Client: The target is an SMI1/KNR4 family protein from Gammaproteobacteria.

Target sequence: MKNIIQLWEDNLLPIKDAIYFSNGRSFLCKIMDYPTLHIERNGEFDFSAFYEKNKDEVTDIDKFREIKLANNCYCCVGEGSYGSEGFVAYLDENKNLVWVLYSEESNPFINVSEYIPDIIIVESSSNIRLKININNPMDLELVV

Starting nanobody sequence: EVQLVESGGGLVQAGGSLRLSCVASGIDIDELLVAWYRQPPGNERDWVATIEGGTTYYADSVKGRFTVSRDNAKNTLYLQMNSLEPEDTATYYCWDARRWIWGQGTLVTVSS

Computed backbone of the complex, before any changes:
């Protein structure tokens, strides 16, 4: 049974809108376009149970940009195998995964920049922009 | 259209000072999420300083030497750079995170 770290090391992510933490916890988080652009958060889910029943629901990822942050850790953004997918990953100083946000419909995330300490802003190819606290990514906000 | 224009760069000896300006047009600067960046020759852009909500934030490499400020009446973001070092040599940019807009940059060269 693979965990999120093993999938990440294999350049794979689960096809389910969520934030996945390296400690094995996962939280539903979906960027919604209807009726207006907003973020829906629907609590924690059991990744192991989901993956056991849905082993073919994985996507190959391509990394488009990686930056080193002021705290000497890293952020990485990119896409999945399908044209509408995007991801944002926070990596420790040794480039090990800390957490990753996956979105099936954001389009690829193509840009990332640090705005203030511990706050990054990311941009998808469809101009979806997120402001993310790397220490508490569940509080992410759309930049409108 | 929204534009950011940097100015005030130049050649300065180590230990000297410069004040950079970033003038916004097409929008009020207090509606932007603006920050200063720099790109040393042959390197990637590095975050330098941000002012948000009256609070200032600095990269460790410039803390205590650089001061960011904003003048809403002049629609201008400033970067006061003191005690300049050769390692501060870079093109300095202002950046609006809300629209992902970069200025054209202003070159600062610090000679030893």

Consultant: Every structure and every verdict on binding here comes from computation rather than measurement.

Client: What does R98→L do in the binder's CDR3?

Consultant: Predicted binding is weaker, so the parent sequence keeps R98. Both residues touch target V143 and hydrogen-bond through their backbone to target R129. Leucine, however, trades arginine's hydrogen bond to the backbone of target V144 for simple packing, which suggests that the polar contact is worth more here.

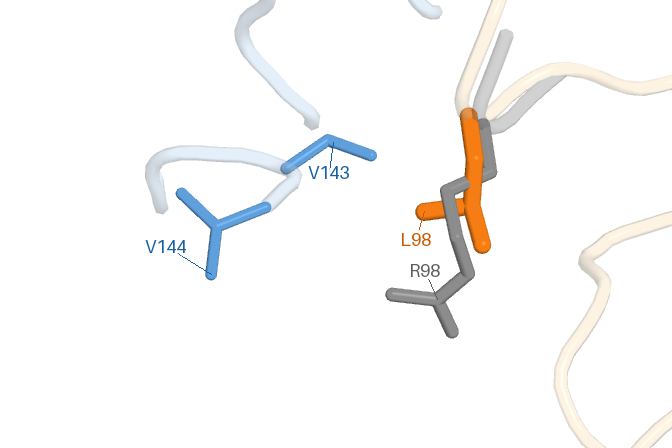
R98→L beside target V143 and V144, with the old side chain gray, the new one orange and target residues blue. Throughout, dashed lines are the polar contacts of just the one model drawn; the discussion ignores those that don't recur across predictions.

Client: And L33→M, in CDR1?

Consultant: This variant has stronger predicted binding and becomes the parent sequence. Methionine rests against target Y115, as leucine does, and binder E52 gains a hydrogen bond to that tyrosine. The flexible, unbranched side chain may fit around the ring more comfortably.

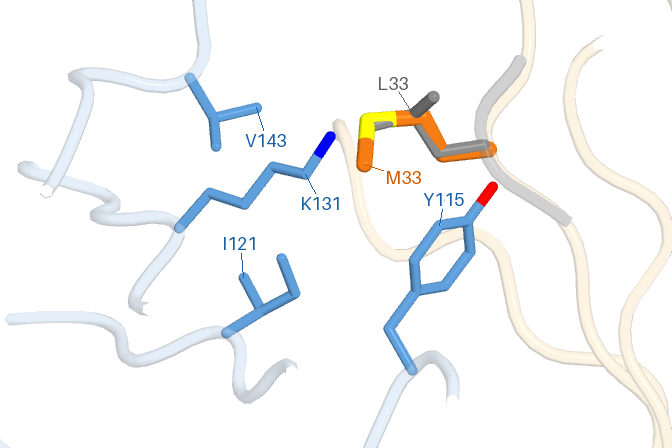
L33→M with target Y115, I121, K131 and V143.

Client: What about A97→Y in CDR3?

Consultant: Predicted binding is far weaker, and alanine stays. Its methyl group lies against target Y115 and I121. The tyrosine variant cannot be placed reliably on the target, so its contacts are unknown, but a large ring plausibly has no room there.

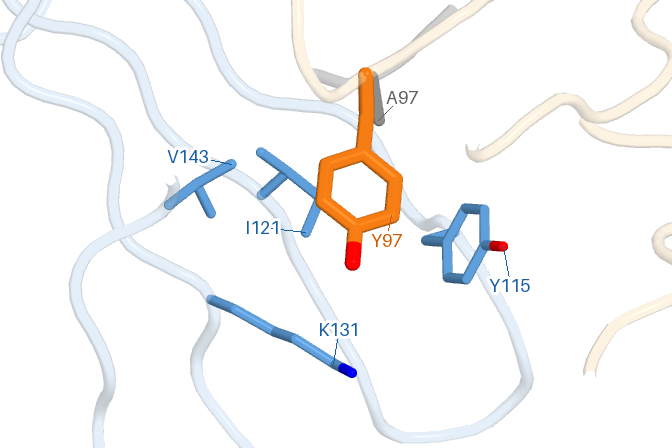
A97→Y with target Y115, I121, K131 and V143.

Client: How does A97→V fare?

Consultant: It also makes predicted binding much weaker and is dropped. Valine still meets target Y115 and I121, but the packing around Y115 changes: binder W95 loses contact with it, while binder A35 and W47 gain contact. Even modest extra bulk seems to disturb a close fit.

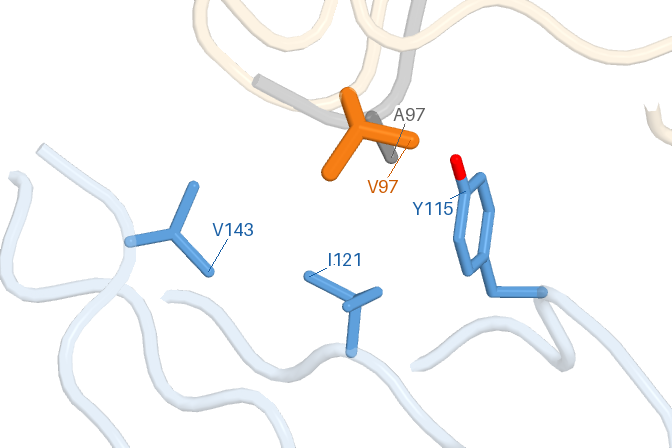
A97→V beside target Y115, I121 and V143.

Client: What happens with Y57→N in CDR2?

Consultant: Binding is predicted to be far weaker, so Y57 remains. Asparagine touches the same target residues as tyrosine, I116 and P117, while binder E52 loses its hydrogen bond to target Y115. A small polar amide probably covers those hydrophobic side chains less well than an aromatic ring.

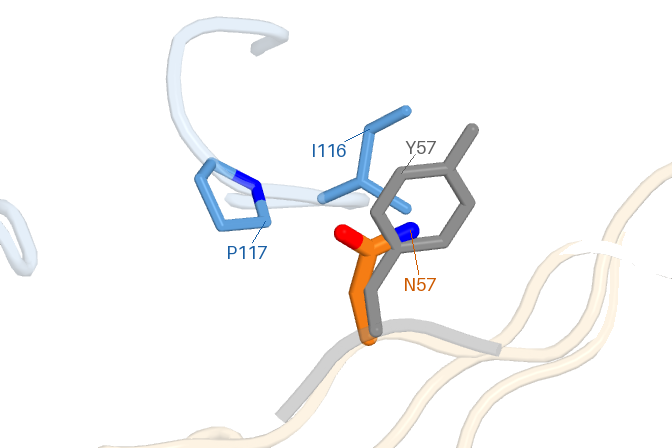
Y57→N next to target I116 and P117.

Client: And Y57→T?

Consultant: Again predicted binding is much weaker, and the parent sequence stands. Threonine keeps the contact with target P117 but no longer reaches I116. Together, the two replacements suggest that this patch needs a broad surface such as tyrosine's.

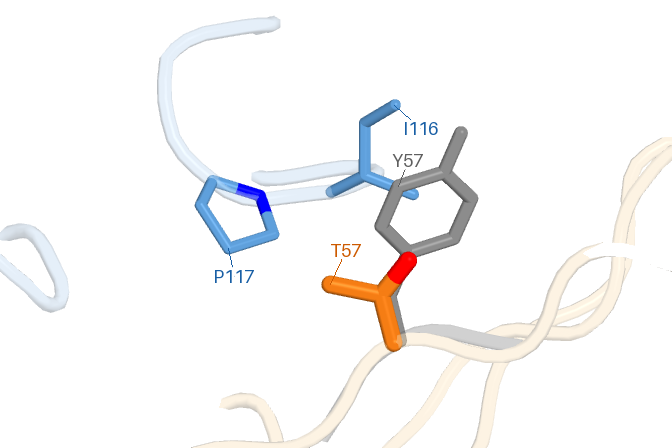
Y57→T next to target I116 and P117.

Client: What comes of W100→Y in CDR3?

Consultant: Predicted binding is stronger, and Y100 joins M33 in the parent sequence. Tryptophan lies across target N111, V112, S113, I121, V122 and E123. Tyrosine keeps the packing with N111, I121 and E123, and adds hydrogen bonds to the backbone of V112 and S113 and to the S113 side chain. The likely advantage is a ring that still covers these strands while its hydroxyl engages their polar groups.

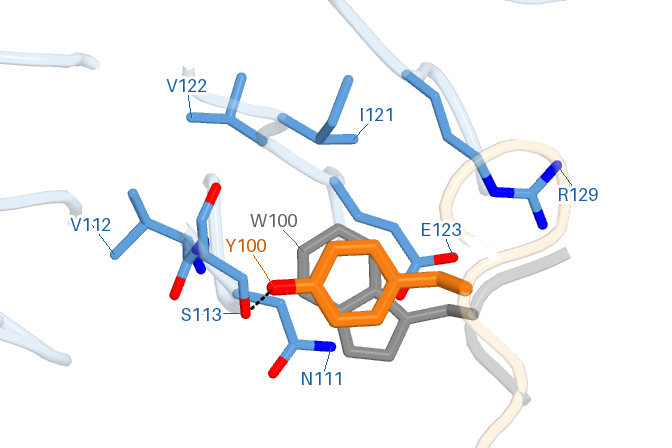
W100→Y among target N111, V112, S113, I121, V122, E123 and R129.

Client: How about T50→M in CDR2?

Consultant: The variant shows far weaker predicted binding and is set aside. Threonine hydrogen-bonds to the backbone of target Y115 and nestles against Y115 and I116. With methionine, no dependable bound arrangement emerges. Its greater length or its lack of a hydroxyl could be responsible.

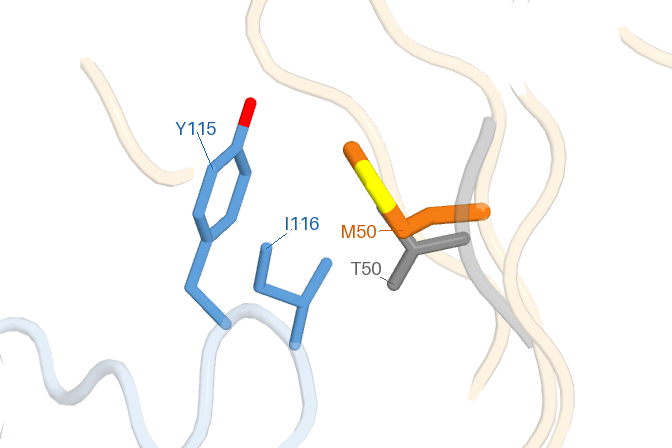
T50→M beside target Y115 and I116.

Client: What does I51→G do, next door?

Consultant: Predicted binding is about the same, and I51 is kept. Either residue only grazes target Y115, which may be why removing the side chain matters so little. Binder Y100 picks up packing with target V112, to no evident benefit.

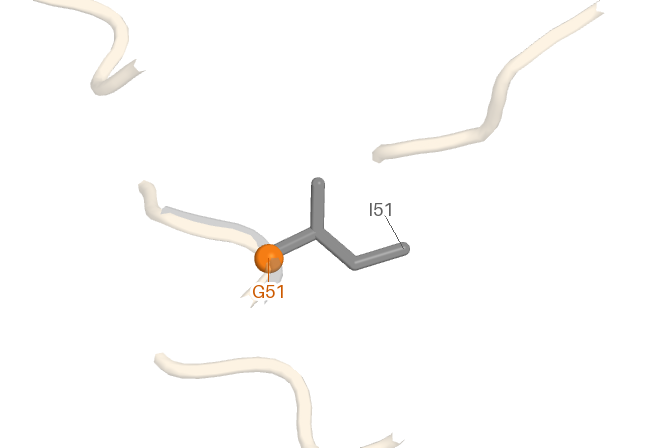
I51→G, with no target residue near enough to draw.

Client: What if the parent sequence takes M33→L?

Consultant: That weakens predicted binding, so methionine stays. Both residues contact target Y115, but with leucine, binder E52 gives up its hydrogen bond to Y115 and forms a salt bridge with target K131. Methionine is thus preferred with either tryptophan or tyrosine at binder position 100.

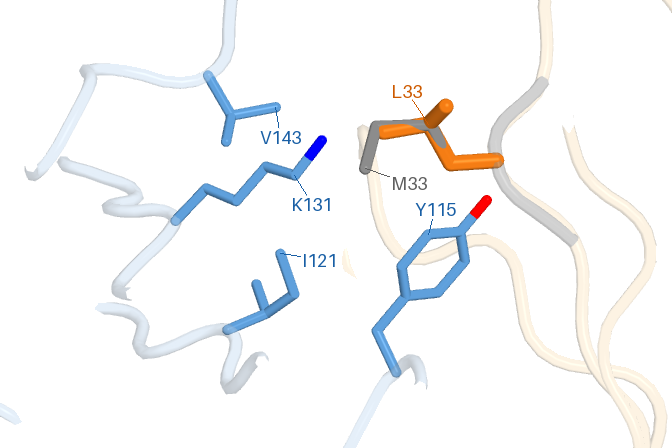
M33→L with target Y115, I121, K131 and V143.

Client: And Y100→R?

Consultant: Much weaker binding is predicted, and Y100 is retained. The variant's position on the target is too uncertain to read contacts from. Presumably a flexible, charged chain cannot reproduce tyrosine's ring packing and its hydrogen bonds to target V112 and S113, even with the target's acidic E123 nearby.

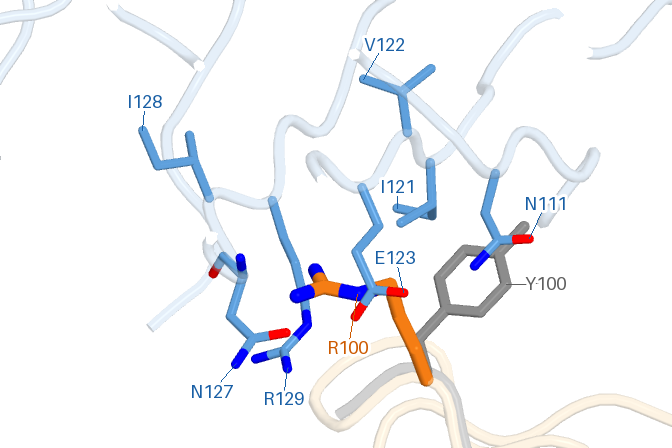
Y100→R laid onto the parent sequence's pose, with target N111, I121, V122, E123, N127, I128 and R129.

Client: What is the effect of V34→I in CDR1?

Consultant: Predicted binding is essentially unchanged, and V34 stays. Valine and isoleucine both make only marginal contact with target Y115. Binder A97 loses its packing with target I121, apparently at little cost.

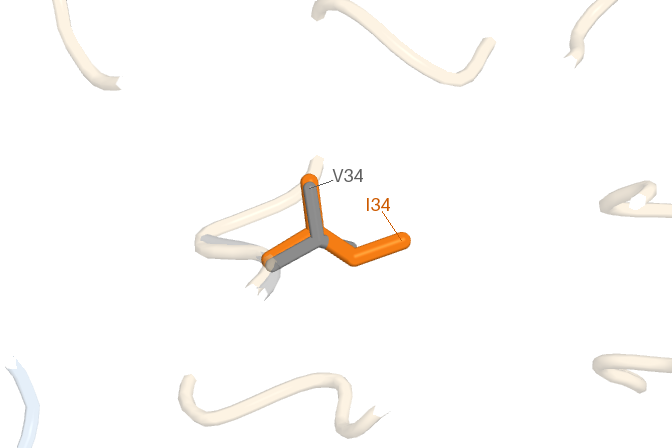
V34→I, with no target residue close enough to show.

Client: How does R99→Y in CDR3 turn out?

Consultant: It leaves predicted binding about level, so the parent sequence keeps R99. Both side chains merely brush target E123 and R129. Binder R98 loses packing with target V144, and binder E52 exchanges its hydrogen bond to target Y115 for a salt bridge with target K131. The same exchange accompanies M33→L, so it is unlikely to explain that variant's decline by itself.

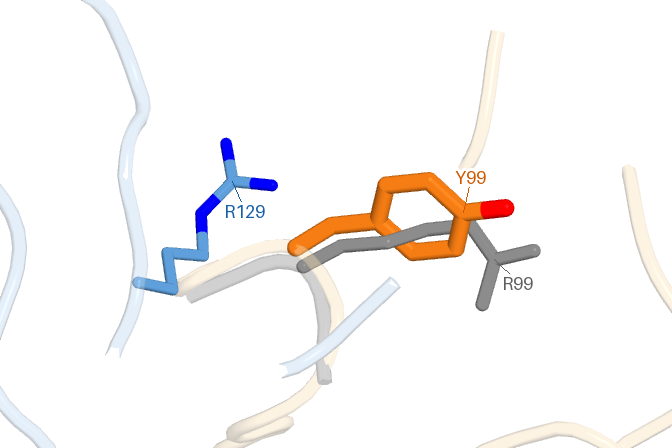
R99→Y near target R129.

Client: What about I51→T?

Consultant: There is no appreciable change in predicted binding, and the replacement is not carried forward. Threonine, like isoleucine, hardly reaches target Y115. Binder E52 gains the salt bridge with target K131, again without a clear benefit.

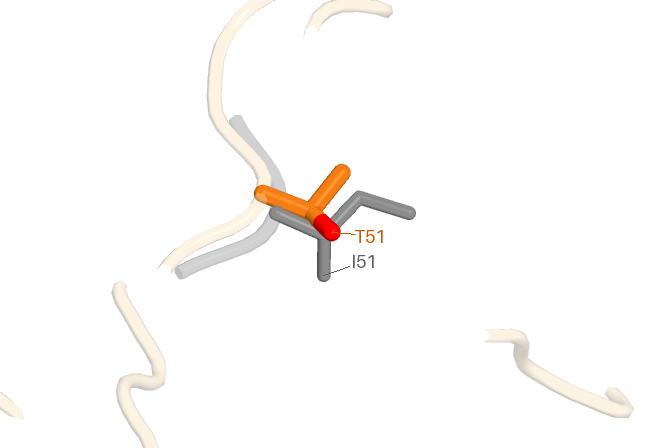
I51→T, with no target residue within drawing range.

Client: And Y100→N?

Consultant: Predicted binding is far weaker, so tyrosine stays. Asparagine hydrogen-bonds to target E123, but loses tyrosine's packing with target N111, I121 and E123 and its hydrogen bonds to V112 and S113. It is probably too small to span those strands. A new salt bridge between binder E52 and target K131 does not make up the difference.

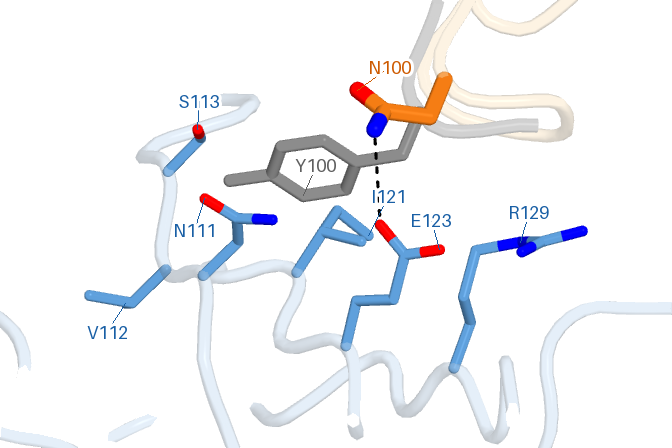
Y100→N among target N111, V112, S113, I121, E123 and R129.

Client: Which design is best overall?

Consultant: The one carrying L33→M and W100→Y. Its predicted binding is far stronger than the starting nanobody's, and its interface is modelled with confidence.

Final sequence: EVQLVESGGGLVQAGGSLRLSCVASGIDIDELMVAWYRQPPGNERDWVATIEGGTTYYADSVKGRFTVSRDNAKNTLYLQMNSLEPEDTATYYCWDARRYIWGQGTLVTVSS

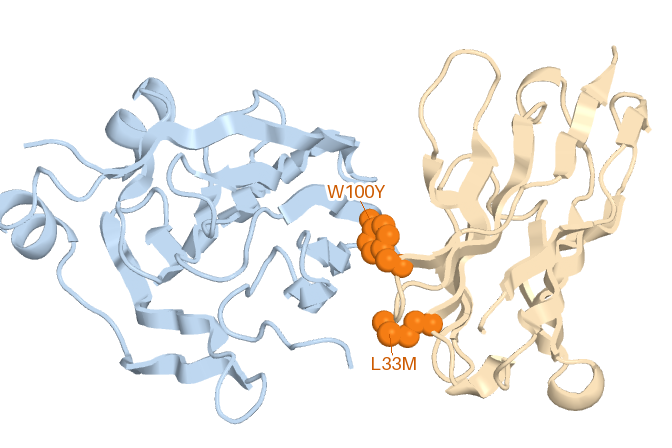
The whole final complex, with the target pale blue, the binder pale orange and the side chains changed by L33→M and W100→Y as orange spheres.

Client: So what does this target want from a binder?

Consultant: The predictions favor a close fit around target Y115, supplied by binder M33, T50, E52, W95 and A97. Methionine suits position 33 better than leucine, while 50 does best with its short, hydroxyl-bearing threonine and 97 with tiny alanine, among the residues tried. Tyrosine is favored at binder 57, to cover target I116 and P117, and at binder 100, to combine ring packing with hydrogen bonds to target V112 and S113.

Hydrogen bonds to the target's backbone recur throughout. Binder R98 makes one to V144 and is preferred over leucine. The binder's framework residues Y37 and W47 make them to E114 and Y115, though no variant tests their importance.

The predictions argue against adding bulk at binder 50 or 97 and against giving up the aromatic ring at 57 or 100. The replacements at binder 34, 51 and 99, which scarcely meet the target, make little difference to predicted binding.